# Tuning a two-helix minibinder against an HxlR-type protein

The target is a helix-turn-helix HxlR-type domain-containing protein from Streptomycetaceae, possibly just one domain of it: MEVISGKWKVLVLWALRDQARRFGDLRRQVPGVSEKVLIQQLRELEADGIVLRETYDEAPLRVEYSLTEDGLALELALRPLGAWGRGRLPVQASDAS

The starting design is a 70-residue minibinder: MSDSDEELIEEIIEAYKIFAKPSEYFKEYIKEKAKKGASLEEVKKLLRIKKILKEIFEEFVYSLLEEFEN

Co-folded model of the target and the binder:
């Protein structure tokens, strides 16, 4: 039986939807994820051709993650599901404003 | 059958309706890639990505069932 662990992938895709991000920035955009889990999720997404890891030959070396064309297509396909799920979840009290 | 069970079933049905469009969109995306000459390896990766989309959807549905059980 396969364990479905897509919640971190959805959050990663969302965080990368409109810009490349360094690992530390990406981790801040995915609250609650451990460093070990985020590294593993990014490896899987890269292997599946969803995320691109780019290394810029600078001093110091800069590494960024972004969505591939296929990754963006997947993220766009998931947006209606995210909107539907957001409507089903409790809204924070401050939304009364 | 109770009213709360009926509401859950209706929500699950609505979730499947919402999922149909994203699934069809990605199917069309794969077809366009194949028309442009995607290799077999590329098509296999796209089919895996489509499977990931389905798994994410099923995870959401399963979460709804767990909430109603509690």
């Amino acid at each position: 039986m396969e364990v479905i662990s897509g919640k971190w992938k959805v959050l990663v895709l969302w965080a990368l939807r409109d810009q490349a991000r360094r690992f530390g920035d990406l981790r801040r955009q995915v609250p609650g994820v451990s460093e070990k889990v985020l590294i593993q999720q990014l490896r899987e997404l890269e292997a599946d051709g969803i995320v691109l890891r780019e290394t810029y030959d600078e001093a110091p070396l800069r590494v960024e993650y972004s969505l591939t064309e296929d990754g963006l297509a997947l993220e766009l396909a998931l947006r209606p599901l995210g909107a539907w799920g957001r409507g089903r979840l409790p809204v924070q009290a401050s939304d009364a404003s | 059958m109770s009213d709360s069970d009926e509401e859950l079933i209706e929500e699950i049905i609505e979730a499947y309706k919402i999922f149909a469009k994203p699934s069809e969109y990605f199917k069309e995306y794969i077809k366009e890639k194949a028309k442009k000459g995607a290799s077999l390896e590329e098509v296999k990766k796209l089919l895996r990505i489509k499977k990931i989309l389905k798994e994410i959807f099923e995870e959401f549905v399963y979460s709804l069932l767990e909430e109603f059980e509690n």

The site is a largely hydrophobic helical stretch of the target, running from A73 to W84. The target's acidic D48, E69 and D70 lie toward one end, and its R88 and N-terminal I4 and G6 toward the other. The binder lays two helices across it.

None of these binders has been made or tested, so every structure and outcome is a prediction. Each variant is built on and compared with the reference, the best design so far.

## 1. F26L and L46G

Where F26L and L46G are made, predicted affinity slips. In the reference, the binder's F26 (helix 1) rests on target A73 and L74, and its L46 (helix 2) on target D70. Both replacements are smaller and glycine can loosen a helix, but the variant has no reliable pose to check either explanation against.

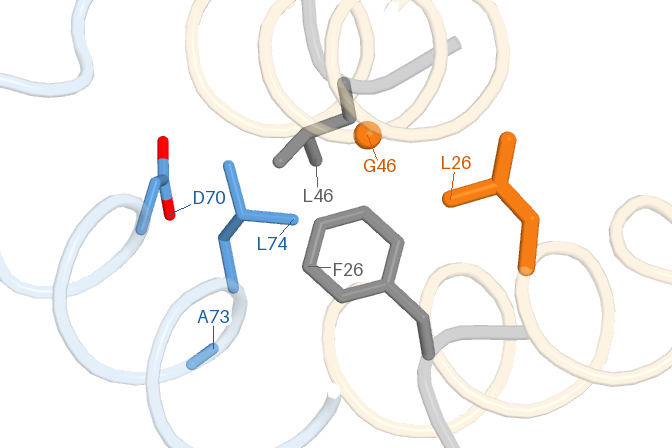
F26L and L46G overlaid on the reference pose near target D70, A73 and L74, with old side chains gray, new ones orange and target residues blue. Dashes in these pictures mark polar contacts in a single prediction; the discussion ignores those that don't recur across predictions.

## 2. I18W and L46F

I18W with L46F appears to impair predicted binding. The binder's I18, on helix 1, normally sits against target P80 and W84. Large rings here and at position 46 may crowd the interface, though the placement is again too uncertain to tell.

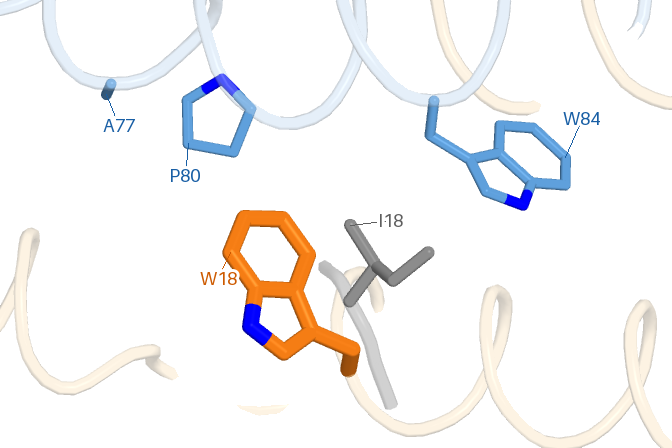
I18W overlaid on the reference pose near target A77, P80 and W84.

## 3. I18P, I49M and E55D

Together, I18P, I49M and E55D weaken predicted affinity. On helix 2, the binder's I49 had touched target I50 and L74, while its E55 had no lasting partner. No dependable pose emerges, but a proline disrupting helix 1 is a plausible cause.

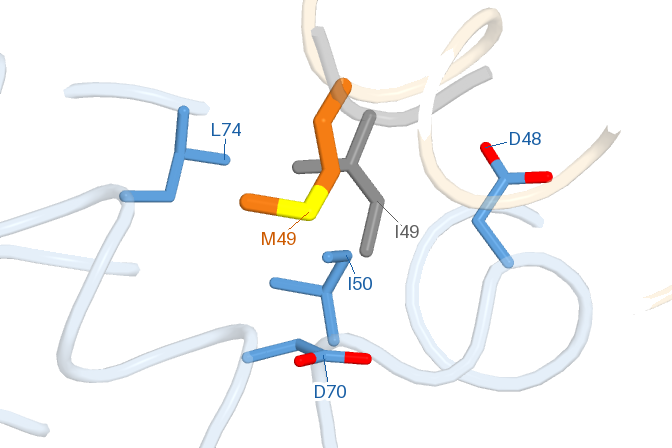
I49M near target D48, I50, D70 and L74.

## 4. P22S and S63I

With P22S and S63I, predicted affinity climbs sharply. The binder's P22, on helix 1, lay against target A77 and P80. Serine gives up P80 but hydrogen-bonds to the backbone of A77, which proline cannot do. On helix 2, isoleucine replaces an unengaged serine and reaches target L89.

The binder also picks up contacts with target V10, L76 and L81, suggesting a closer overall fit. Either substitution could be responsible, and both enter the new reference.

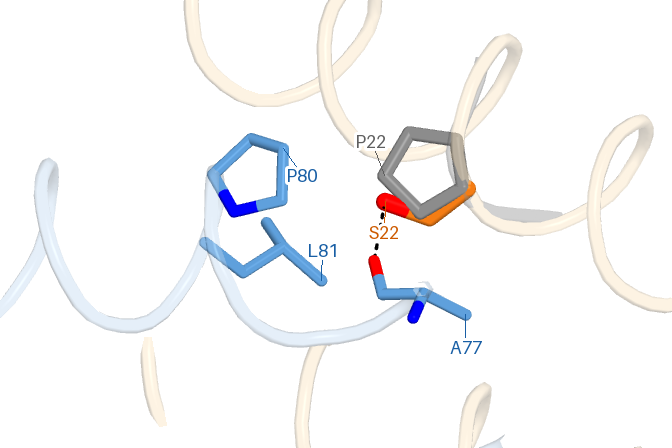
P22S near target A77, P80 and L81.

## 5. E59A and E67D

E59A with E67D appears to impair predicted binding severely. The binder's E59, on helix 2, touches target I4 and hydrogen-bonds to the backbone of G6. Alanine lies against G6 and K7 but loses that bond. Binder position 67 keeps its contact with target P90, making position 59 the likelier culprit.

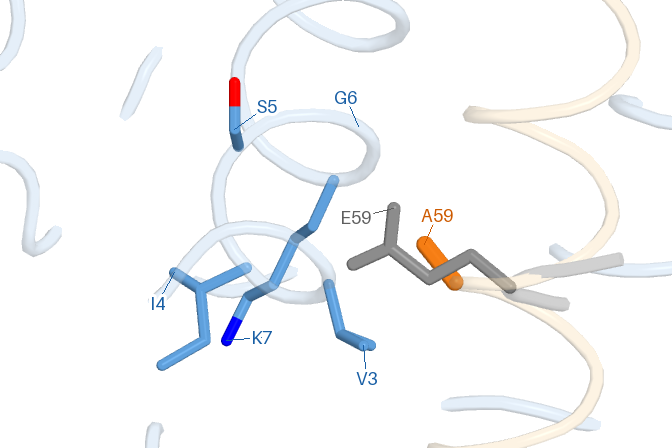
E59A beside target V3 through K7.

## 6. K33R and I52N

The pair K33R and I52N greatly weakens predicted affinity. The binder's K33, on helix 1, forms salt bridges with target E69 and D70, whereas arginine keeps only D70. On helix 2, asparagine loses the contact isoleucine made with target D48. Binder E59's bond to target G6 also disappears, so the disturbance seems to spread along the interface.

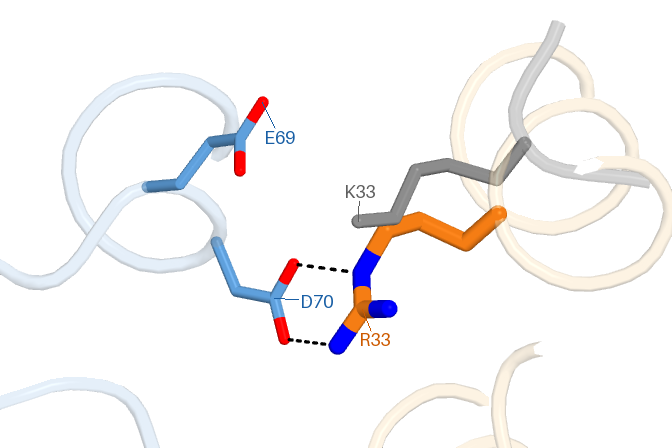
K33R near target E69 and D70.

## 7. E11L and F60Y

Where E11L and F60Y are made, predicted affinity is about the same. Leucine on helix 1 still touches target R88 but forfeits the salt bridge. On helix 2, tyrosine keeps phenylalanine's contacts with target L81 and L89 while losing V10 and W84. A new hydrogen bond from binder E14 to target W84 may compensate. The reference stays.

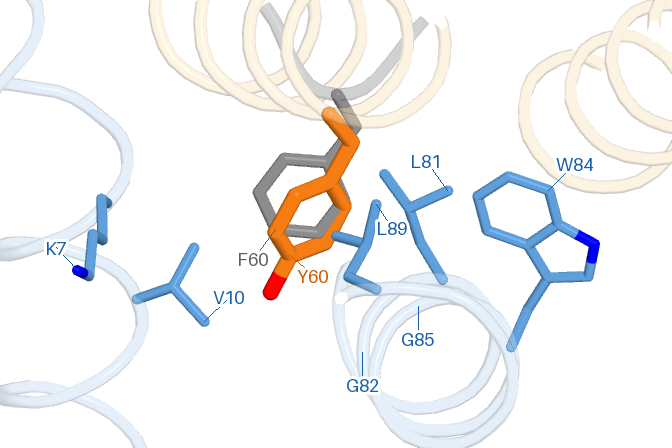
F60Y near target V10, L81, W84 and L89.

## 8. Y29W and F60M

Y29W with F60M appears to have little effect on predicted binding. On helix 1, tryptophan loses tyrosine's bonds to the target backbone but still hydrogen-bonds to target D70 and covers A73. Methionine retains only target L81, which binder F19 now touches too. Both positions seem to tolerate another sizeable, mostly nonpolar residue, and neither change is kept.

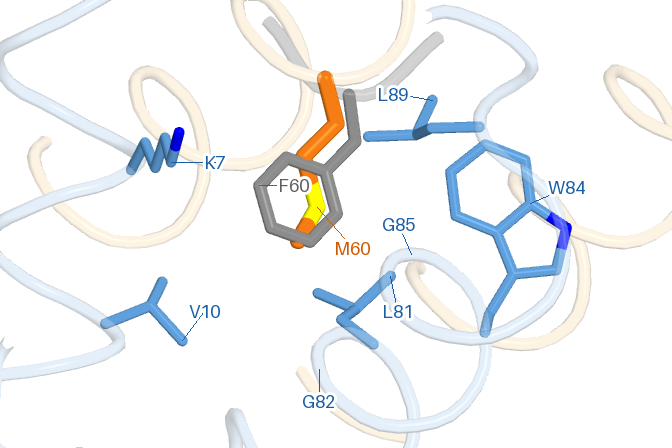
F60M near target V10, L81, W84 and L89.

## 9. S22N, E59L and L64F

Combining S22N, E59L and L64F weakens predicted affinity substantially. Asparagine preserves the bond to target A77, and phenylalanine on helix 2 extends from target W84 to R88 and L89. Leucine touches target V3, G6 and K7, but its side chain cannot hydrogen-bond. The extra packing may be a poor trade for the lost G6 backbone bond.

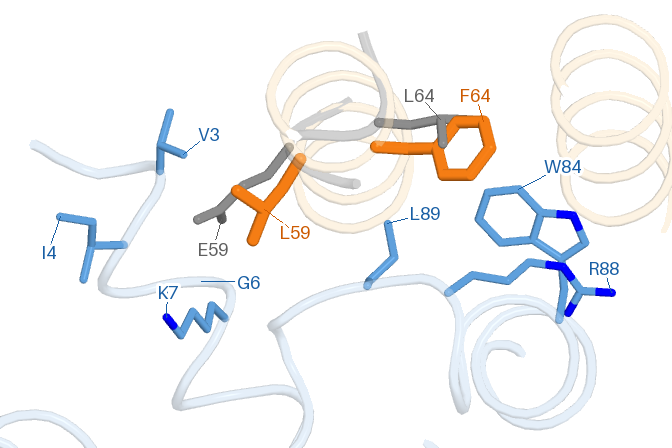
E59L and L64F near target V3, G6, K7, W84, R88 and L89.

## 10. S22V and F57I

With S22V and F57I, predicted affinity drops steeply. Valine still meets target A77 but has no hydroxyl for its backbone. On helix 2, the binder's F57 had rested on target L81, which the shorter isoleucine only grazes. Either loss could loosen the middle of the interface.

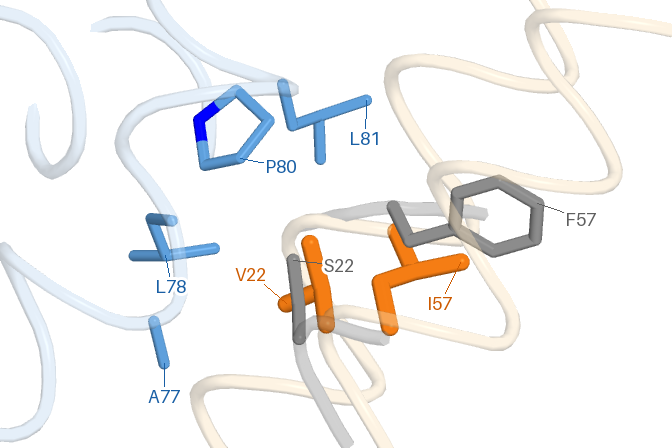
S22V and F57I near target A77, L78, P80 and L81.

## 11. A15G, K33E and E59K

A15G, K33E and E59K together appear to impair predicted binding. Glycine on helix 1 all but loses alanine's contact with target W84. Glutamate puts a negative charge beside target E69 and D70, although binder K36 steps in to pair with E69. Lysine at 59 loses the G6 backbone bond. All three could contribute.

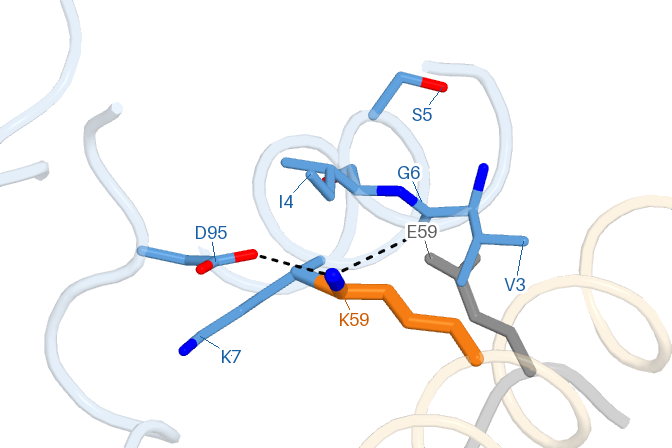
E59K near target V3 through K7 and D95.

## 12. E11L, A15V and F60Y

The combination of E11L, A15V and F60Y improves predicted affinity. Variant 7 carried the same leucine and tyrosine with no net effect, so A15V makes the difference in this background. Valine sits on target W84 as alanine did, presumably covering more of its ring. Binder Y60 now reaches target V10 as well as L81 and L89, and binder E14 again bonds to W84. All three substitutions carry forward.

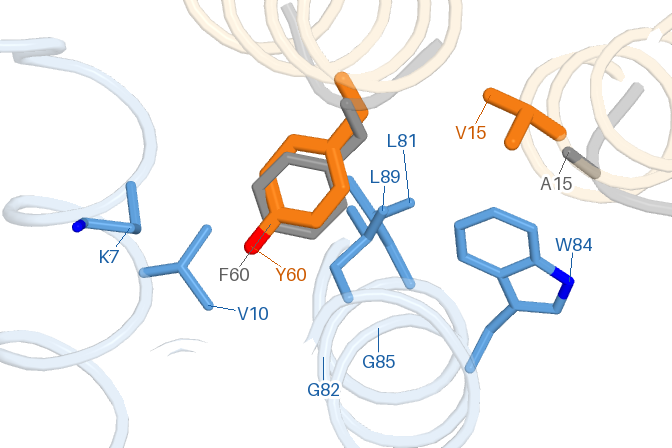
F60Y and A15V near target V10, L81, W84 and L89.

## 13. Y60L and I63D

Where Y60L and I63D are made, predicted affinity slips. Leucine touches target L81 and W84 but lets go of V10 and L89. Aspartate abandons the contacts that binder I63 made with target I4 and L89. Since methionine was tolerated at 60 with few contacts, the charge replacing a hydrophobic group at 63 is the stronger suspect.

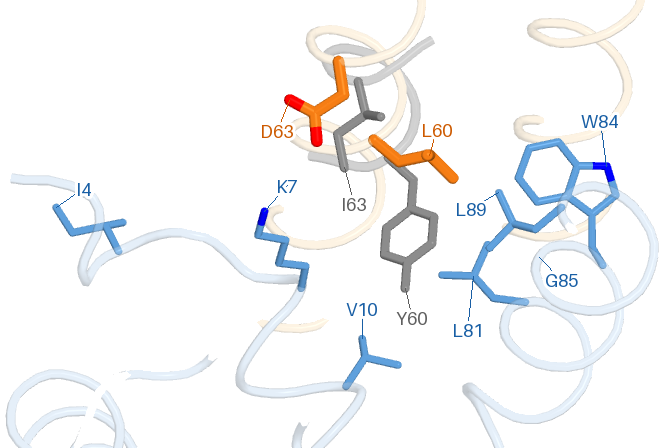
Y60L and I63D near target I4, V10, L81, W84 and L89.

## 14. F57Y and E59Q

F57Y with E59Q appears to leave predicted binding essentially unchanged. Tyrosine covers target L78 and L81 just as phenylalanine does. Glutamine keeps the bond to the target's G6 backbone and adds one to S5, suggesting that hydrogen bonding matters more than charge here. The reference stays.

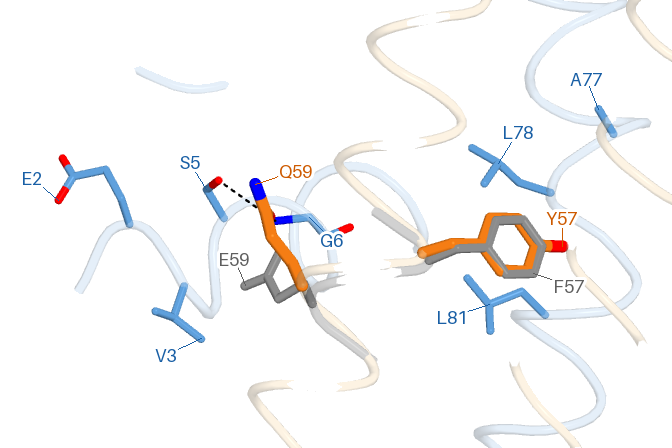
E59Q and F57Y near target V3, S5, G6, L78 and L81.

## 15. I56D and Y60N

Introducing I56D and Y60N weakens predicted affinity. The binder's I56, on helix 2, lay against target G6 and L78. Aspartate instead sits among target V10, L78 and L81, where burying a charge is probably costly. Asparagine trades tyrosine's partners for target W84 alone, and a new salt bridge from binder E67 to target R88 does not make up the loss.

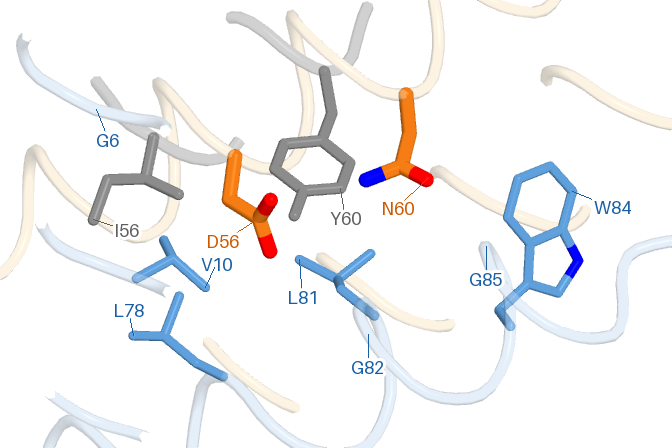
I56D and Y60N near target V10, L78, L81 and W84.

## 16. E59D and Y62D

With E59D and Y62D, predicted affinity climbs. The shorter aspartate at 59 hydrogen-bonds to the target backbone at S5 as well as G6, and stays against I4. Position 62 on helix 2 had no stable contact and now merely brushes target I4. The added backbone bond is an attractive explanation, though untested alone. Both substitutions join the reference.

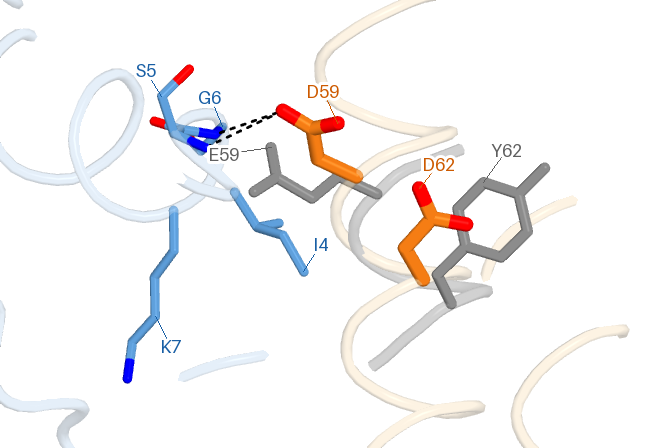
E59D and Y62D beside target I4, S5, G6 and K7.

## 17. I18V, F26Y and I52D

I18V, F26Y and I52D together appear to impair predicted binding heavily. Valine keeps target P80 and L81 but falls short of W84. Tyrosine retains target A73 and L74, adding A77 and a bond to the D70 backbone. Aspartate lands beside target D48, where like charges should repel. Binder F57 also loses target L78 and L81, so the central packing may suffer too.

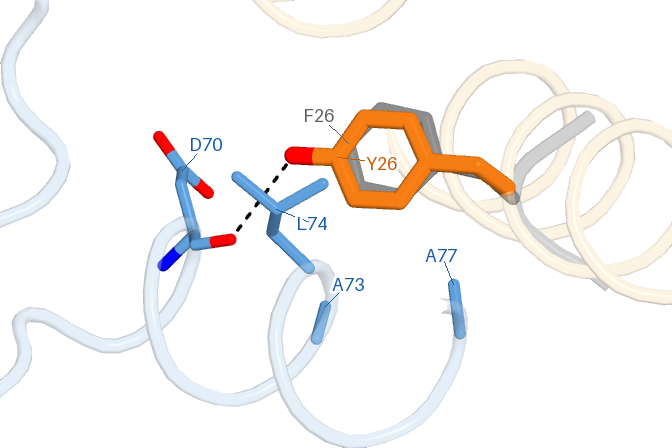
F26Y near target D70, A73, L74 and A77.

## 18. K33H, I52Y and I63K

The set K33H, I52Y and I63K weakens predicted affinity markedly. Histidine loses the salt bridges to target E69 and D70. Lysine keeps target L89 but gives up I4 and K7. Tyrosine spreads over target K9, I50 and L74 and hydrogen-bonds to D48, yet binder F57 again parts from target L78 and L81. The new contacts may come at the expense of that central fit.

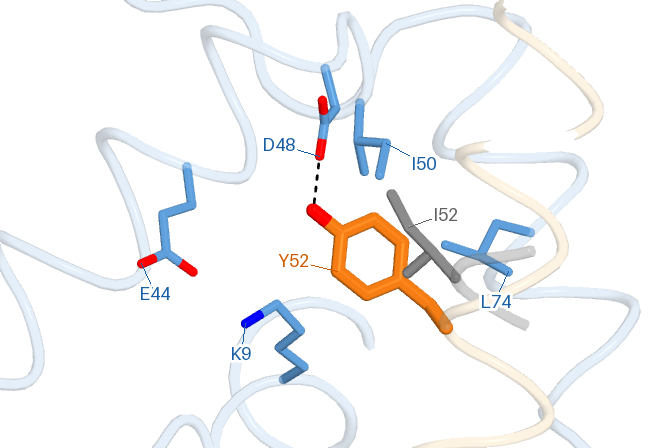
I52Y near target K9, E44, D48, I50 and L74.

## What this target wants

The best design is variant 16, predicted to bind far better than the start, with a confidently modelled interface. It carries E11L, A15V, P22S, E59D, F60Y, Y62D and S63I: MSDSDEELIELIIEVYKIFAKSSEYFKEYIKEKAKKGASLEEVKKLLRIKKILKEIFEDYVDILLEEFEN

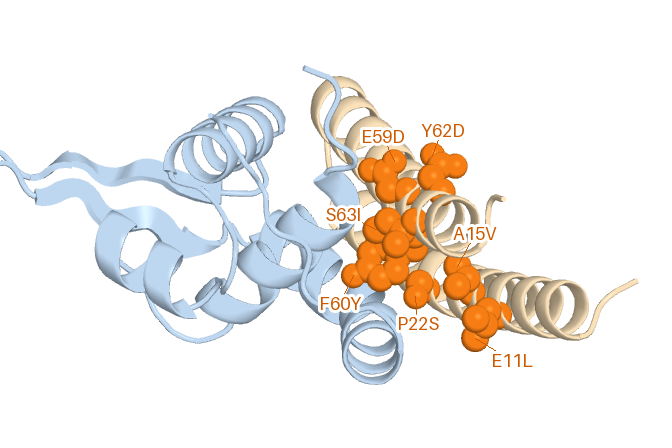
The final complex, with the target pale blue, the binder pale orange and side chains that differ from the start as orange spheres.

Most substitutions came in groups, so these preferences are largely inferences. The predictions favor a hydrophobic core: binder V15 and I18 on target W84, F26 on A73 and L74, and I49, L53 and I56 along L74 and L78. They also favor an aromatic ring at binder 57 against target L81, a large, mostly nonpolar residue at 60, and isoleucine at 52 and 63.

Around that core, they favor well-placed polar groups: binder S22 at the target's A77 backbone, tyrosine or tryptophan at 29 bonding to target D70, and K33 between target E69 and D70. Binder position 59 does best with a hydrogen-bond acceptor for the backbone around target G6, with aspartate in the best design.

The predictions argue against acidic residues facing the target's D48, E69 or D70, charges at binder 56 or 63, glycine or proline at helical contact positions, and extra bulk gained by giving up the G6 bond or the packing on target L81.